Mutating a minibinder against a DUF4351 domain

The target is a DUF4351 domain-containing protein from Alphaproteobacteria.

Target sequence: MDQLSDLKRSDNPFAIITLVHLTAKRTKNHPDERFQEKKNITRSLYKQGLSRQKIIDLYRFIDGILSLPEKLDALFWEDLSRFEESQKMPYVTSVERIGIRKGEQIGEAKILTRLLQRRFGIVPEWASEKIAKAEPSSLEEWADRVLDTPTLDEIFADKL

Starting binder sequence: GMKKLYEYYQKFIENGGEISDELFDELLEKYTPSEIIRIVRVFYEFPLLLRVFGGKYDEEDFFLQYLAHVMPDEYKEEYEEYKKNR

Predicted starting complex, target first:
Amino acid sequence: MDQLSDLKRSDNPFAIITLVHLTAKRTKNHPDERFQEKKNITRSLYKQGLSRQKIIDLYRFIDGILSLPEKLDALFWEDLSRFEESQKMPYVTSVERIGIRKGEQIGEAKILTRLLQRRFGIVPEWASEKIAKAEPSSLEEWADRVLDTPTLDEIFADKL
Amino acid sequence: GMKKLYEYYQKFIENGGEISDELFDELLEKYTPSEIIRIVRVFYEFPLLLRVFGGKYDEEDFFLQYLAHVMPDEYKEEYEEYKKNR
């Protein structure tokens, strides 16, 4: 709590950067906790005197790193909408959902696909679909397996 | 090192924010798949951070600092050395 609060108030850009990346690591596989932390971090942006465009840009950064499952993501959007309305600052929710999730899927997802193509030649449609829907942490885990794992099925297998 | 990754970032930007086939081949020659995923994450994230914070910082220095933050095992020491020589 105190460490999080201190980071949120800092003028150092690496305060927010560090907070977001540590939160992502700590809340891996804990989506309810991630939801609450993402809410707290996002709401803090509105109390720092940032311009509308900077809040949008930071939200895109946060959203690309703190991924939520589809159901929680929808609830998060509803919660953010109510919060922005209460603050009379409809910055993020007044634009179409665009974003860091799409851009992140394009970047990391594209690279993972290219890595698999180099090793296996053809990436079947089932694998392409898994990659397109994957959270960033899954993309990283699968990338770690690309060189050492004999088959596509095993690369995408859930860890025991 | 890190300065080479900044050169690659500049190529990424010049290519419209995409990794060209040539850049991808160069990355594969030098880095593991896991490193490449994290490097590319930096490339996609940094323009957002630059728009928010860039008015106060030299772009290259900020990029190298962010790279060292995302990949500290690989680049933290190199960044500290770079900072001393700047």

All structures and changes in binding described here are computed predictions, not measurements.

1. Q: The binder's Glu18 forms a salt bridge with target Lys110, and its Tyr66 touches target Phe14, Ile17 and His21, hydrogen-bonding to the last. What follows from glutamine in place of Glu18 and arginine in place of Tyr66? A: The mutant ranks worse, so the starting design remains the baseline. It cannot be placed reliably on the target, leaving its contacts unknown. Losing a charge pair or putting charge on a largely nonpolar patch could be responsible.

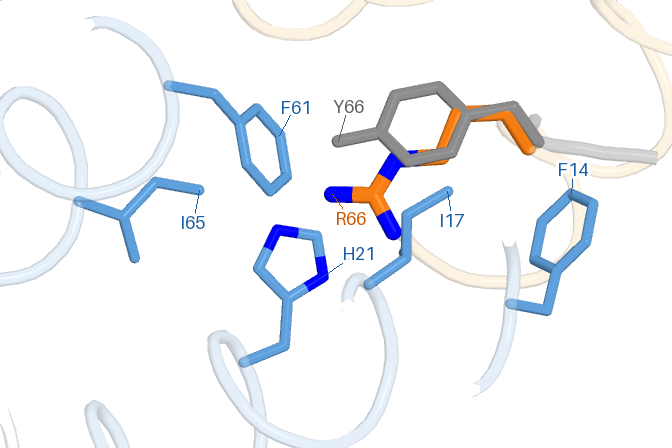
Arginine in place of Tyr66, laid onto the earlier design's pose near target Phe14, Ile17 and His21, with the old side chain gray, the new one orange and target residues blue. Here and below, any dashes link polar atoms that lie close in one sampled model; the text counts only contacts that most of the models share.

2. Q: Binder Ser34 hydrogen-bonds to target Asp144, and binder Tyr57 rests against target Pro13. How does a mutant fare with lysine in place of Ser34 and phenylalanine in place of Tyr57? A: Predicted binding is about the same, and the baseline stays. Lys34 touches Asp144 without a salt bridge, Phe57 still meets Pro13, and binder Arg38 pairs with target Glu140. Neither hydroxyl seems essential.

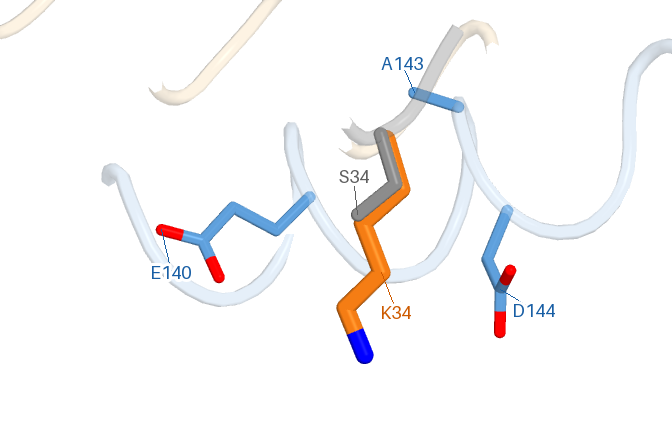
Lysine in place of Ser34, near target Glu140, Ala143 and Asp144.

3. Q: In helix 3, binder Leu49 touches target Ile17 and Phe61, while Val52 touches target Lys54 and Leu58, its backbone hydrogen-bonding to Lys54. What about alanine in place of Leu49 and proline in place of Val52? A: Predicted affinity falls, and both are dropped. No dependable bound structure emerges. Alanine may leave a hydrophobic gap, and proline, lacking a backbone NH, may distort the helix.

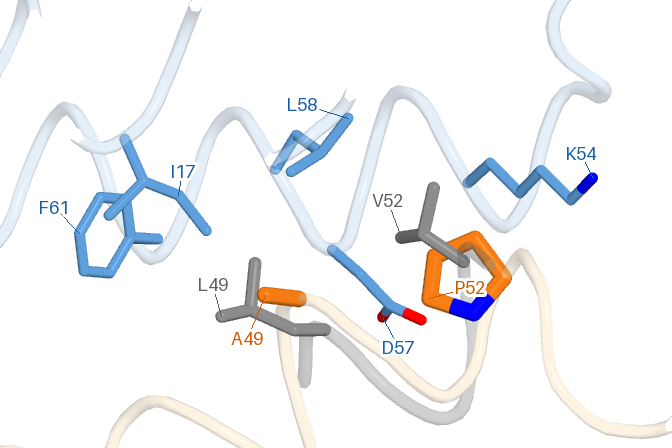
Proline in place of Val52 and alanine in place of Leu49, near target Ile17, Lys54, Leu58 and Phe61.

4. Q: Binder Tyr44, in helix 3, lies against target Gly107. What does arginine in place of Tyr44 do? A: It is predicted to stabilize the complex, and this mutant becomes the baseline. Arg44 forms a salt bridge with target Glu108, which already pairs with binder Arg41. A positive charge probably suits this acidic spot better than a ring resting on glycine.

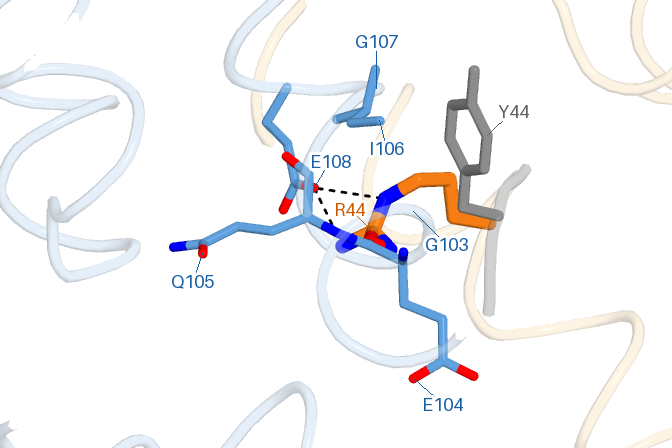
Arginine in place of Tyr44, near target Glu104, Gly107 and Glu108.

5. Q: Binder Ser34 hydrogen-bonds to target Asp144, and binder Leu49 sits against target Ile17 and Phe61. What happens with aspartate in place of Ser34 and methionine in place of Leu49? A: Predicted binding is weaker, so the baseline holds. Met49 keeps leucine's partners, while Asp34 touches Asp144 without the hydrogen bond. Since lysine also gave up that bond with no net cost, repulsion between the aspartates is a likelier explanation, though methionine may contribute.

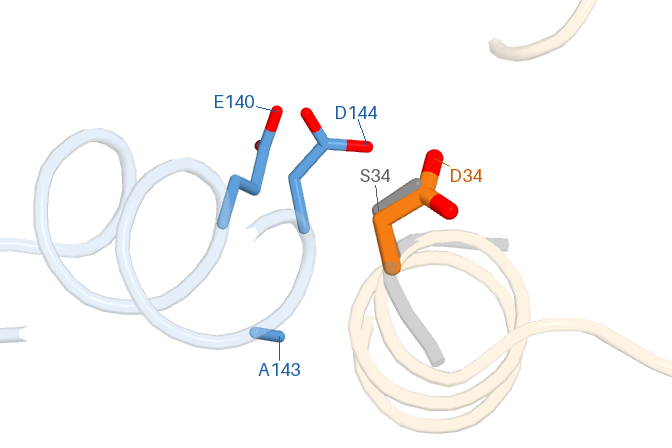
Aspartate in place of Ser34, near target Glu140, Ala143 and Asp144.

6. Q: Binder His69, in helix 4, contacts target Phe14, Ile17, Thr18 and His21. What is the effect of phenylalanine in place of His69? A: Predicted affinity rises, and Phe69 joins Arg44 in the baseline. The new ring meets the same target residues. The gain therefore seems to come from chemistry: a nonpolar ring is easier to bury against Phe14 and Ile17 than polar histidine.

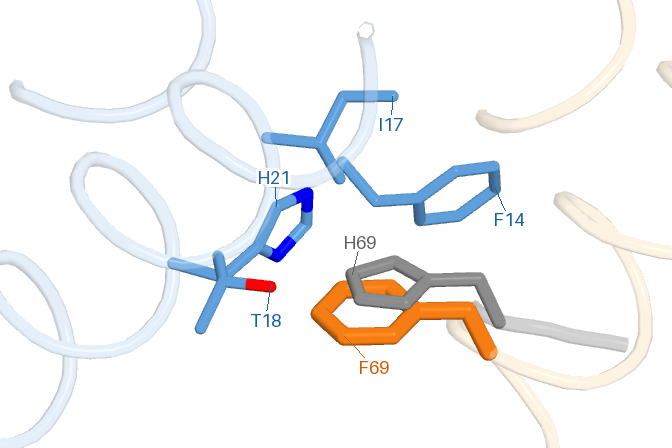
Phenylalanine in place of His69, near target Phe14, Ile17, Thr18 and His21.

7. Q: Binder Phe24, in helix 2, nestles against target Ile111, Arg114, Leu115 and Arg118, and binder Arg41 forms salt bridges with target Glu108 and Glu140. What comes of tyrosine in place of Phe24 and tryptophan in place of Arg41? A: The pair is predicted to destabilize the complex and is discarded. Tyr24 loses Leu115 and Arg118. Trp41 touches target His21, Glu108 and Pro136 but cannot form salt bridges. Poorer packing, lost charge pairing or both could explain the result.

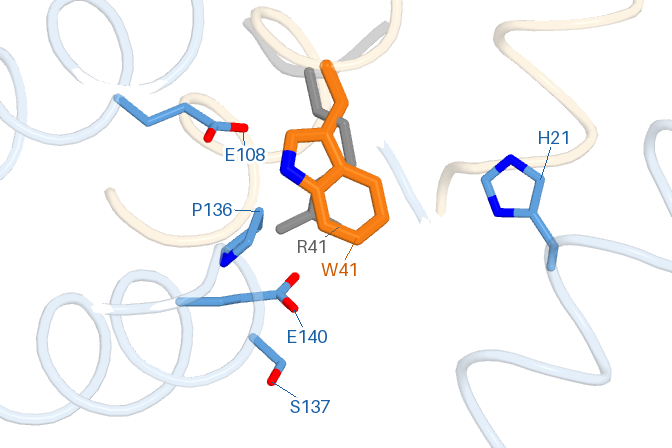
Tryptophan in place of Arg41, near target His21, Glu108, Pro136 and Glu140.

8. Q: Binder Phe24 covers target Ile111, Arg114, Leu115 and Arg118, and binder Leu48 touches target Arg60 and Phe61. How do aspartate in place of Phe24 and valine in place of Leu48 compare? A: Predicted binding is far weaker, and neither is kept. Asp24 forms a salt bridge with Arg114 but loses the ring's other partners, and neighboring binder Glu18 and Ile19 lose contacts too. Val48 touches only target Asp57. A new charge pair apparently cannot repay the hydrophobic packing lost across these sites.

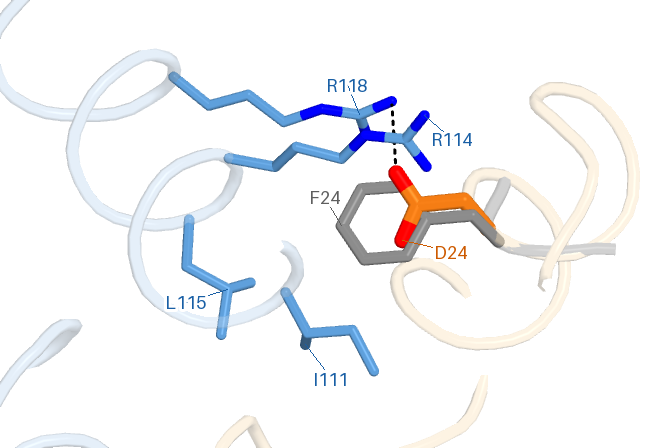
Aspartate in place of Phe24, near target Ile111, Arg114, Leu115 and Arg118.

9. Q: Binder Glu45 lies against target Phe61 and Ile65, while nearby Leu50 has no lasting contact with the target. What results from glutamine in place of Glu45 and asparagine in place of Leu50? A: This mutant ranks better, and both mutations enter the baseline. Gln45 keeps the same partners, and Asn50 stays off the target. Elsewhere, binder Leu28, Val40 and Phe53 pick up target Leu115, Glu108 and Leu58, respectively. Removing a charge beside nonpolar residues plausibly helps, but neither mutation is tested alone.

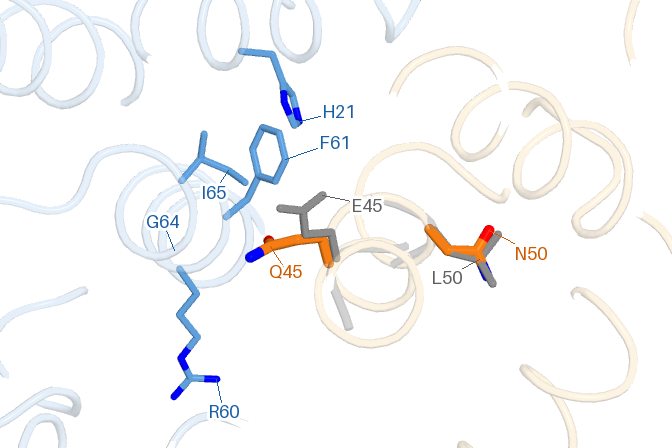
Glutamine in place of Glu45 and asparagine in place of Leu50, with target Arg60, Phe61, Gly64 and Ile65.

10. Q: Binder Ile19, in a loop, touches target Ile111 and makes a backbone hydrogen bond to target Arg114. Binder Ile37 touches target Glu108, Ile111 and Glu140. What about valine in place of both Ile19 and Ile37? A: Predicted affinity hardly moves, and the baseline is unchanged. Val19 preserves its interactions, while Val37 loses Ile111. A slightly smaller branched side chain seems adequate at both sites.

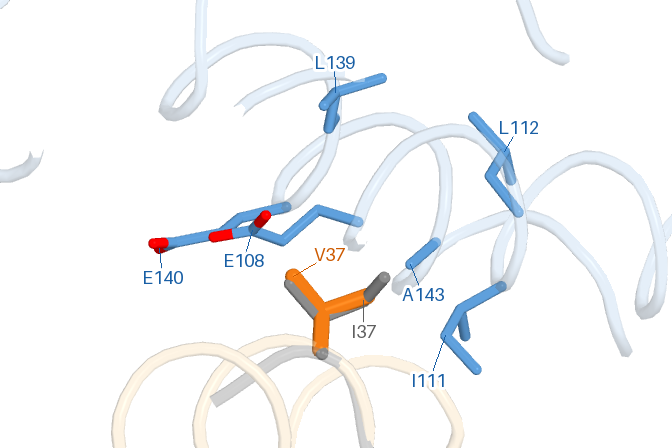
Valine in place of Ile37, near target Glu108, Ile111 and Glu140.

11. Q: Binder Ile13, in helix 1, makes no consistent contact with the target. What does methionine in place of Ile13 do? A: The mutant ranks about level and is not adopted. Met13 also stays clear of the target, as might be expected of a conservative change away from the interface.

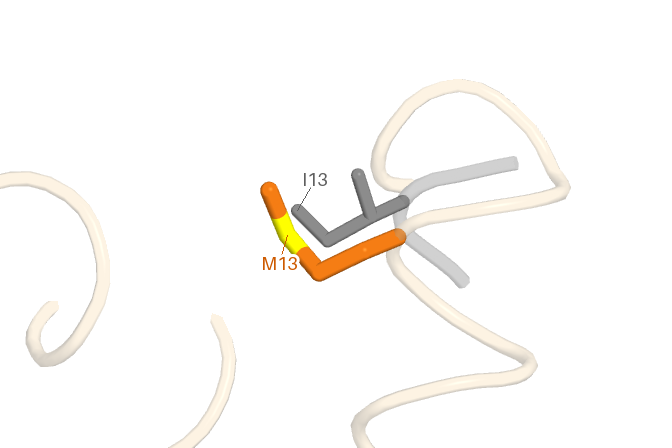
Methionine in place of Ile13, with no target residue close enough to be drawn.

12. Q: Binder Ser34 hydrogen-bonds to target Asp144, and binder Ile37 meets target Glu108, Ile111 and Glu140. What if lysine in place of Ser34 is combined with valine in place of Ile37? A: Predicted binding is essentially unchanged, so the baseline stands. Lys34 touches Asp144, Val37 trades Ile111 for target Leu139, and binder Arg38 again pairs with Glu140. These exchanges may simply balance out.

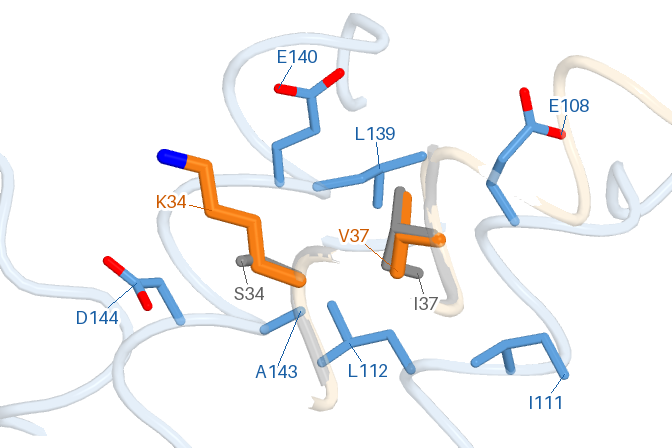
Valine in place of Ile37 and lysine in place of Ser34, near target Glu108, Ile111, Leu139, Glu140 and Asp144.

13. Q: Binder Val52 touches target Lys54 and Leu58. How does alanine in place of Val52 fare? A: Predicted affinity holds steady, and the baseline keeps valine. Ala52 still reaches Leu58, and binder Phe53 takes up contact with Lys54. This suggests that the loss in mutant 3 comes from proline's backbone effects or from shortening Leu49, more than from removing valine's bulk.

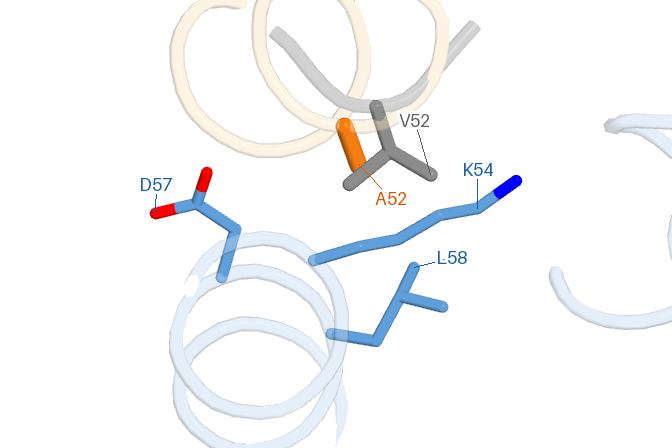
Alanine in place of Val52, near target Lys54, Asp57 and Leu58.

14. Q: Binder Asp25 forms a salt bridge with target Arg118, and binder Phe53 fits against target Pro13, Ile16 and Leu58. What follows from tryptophan in place of Asp25 and glycine in place of Phe53? A: The mutant ranks worse and is set aside. Trp25 touches Arg118 without charge pairing, Gly53 makes no lasting contact, and binder Lys56 loses its salt bridge to target Asp11. The vacated hydrophobic site, a helix loosened by glycine and the missing salt bridges could each contribute.

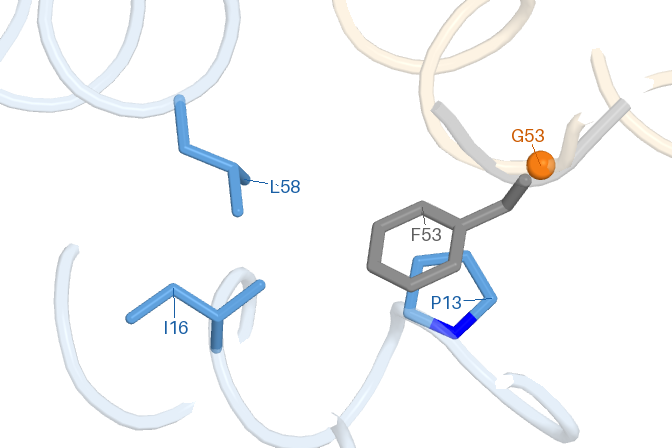
Glycine in place of Phe53, near target Pro13, Ile16 and Leu58.

15. Q: Binder Arg38 touches target Glu140. What is the effect of lysine in place of Arg38? A: Predicted binding stays much the same, and the mutation is not carried forward. Lys38 also touches Glu140, so either long, positive side chain appears to serve.

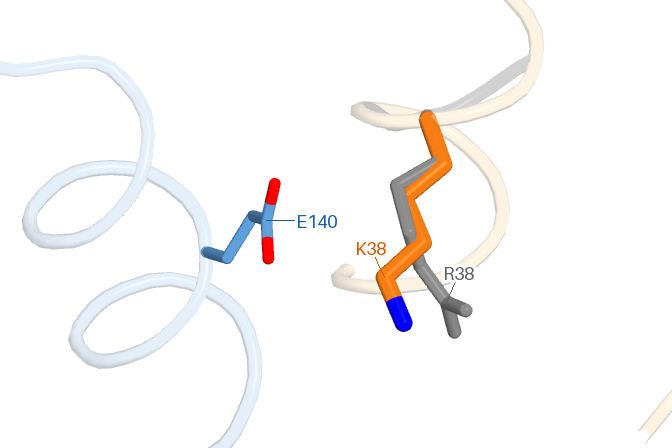
Lysine in place of Arg38, beside target Glu140.

The best design overall is mutant 9, with arginine in place of Tyr44, glutamine in place of Glu45, asparagine in place of Leu50 and phenylalanine in place of His69. It ranks far better than the start, and its interface is predicted with confidence.

Final binder sequence: GMKKLYEYYQKFIENGGEISDELFDELLEKYTPSEIIRIVRVFRQFPLLNRVFGGKYDEEDFFLQYLAFVMPDEYKEEYEEYKKNR

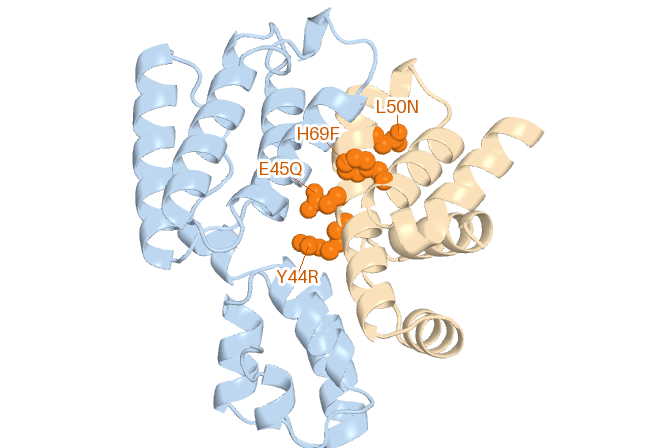
The whole final complex, with the target pale blue, the binder pale orange and the side chains that differ from the start as orange spheres.

Against this target, the predictions favor covering two hydrophobic surfaces. One, formed by target Pro13, Phe14, Ile16, Ile17, Leu58 and Phe61, takes binder Leu48 and Leu49 and the rings of Phe53, Phe62, Tyr66 and Phe69. Phenylalanine is preferred to histidine at 69, and a neutral residue may suit 45. The other, around target Ile111 and Leu115, takes binder Phe24, supported by aliphatic side chains at 19, 28, 33, 37 and 40.

Around these surfaces, the predictions favor complementary charge: binder Arg41 and Arg44 at target Glu108, with Arg41 also reaching Glu140, and acidic binder residues at 18, 21 and 25 facing target Lys110, Arg114 and Arg118. Binder positions 13, 19, 37, 38 and 52 tolerate the conservative changes tried.

The predictions disfavor charge at binder 24 or 66, shortened side chains at 48, 49 or 53, proline at 52, an acid facing target Asp144, and tryptophan replacing the charges at 25 or 41. Each of these warnings rests on mutants with paired mutations, so it is less certain than the preference for Arg44 and Phe69, which are each tested alone.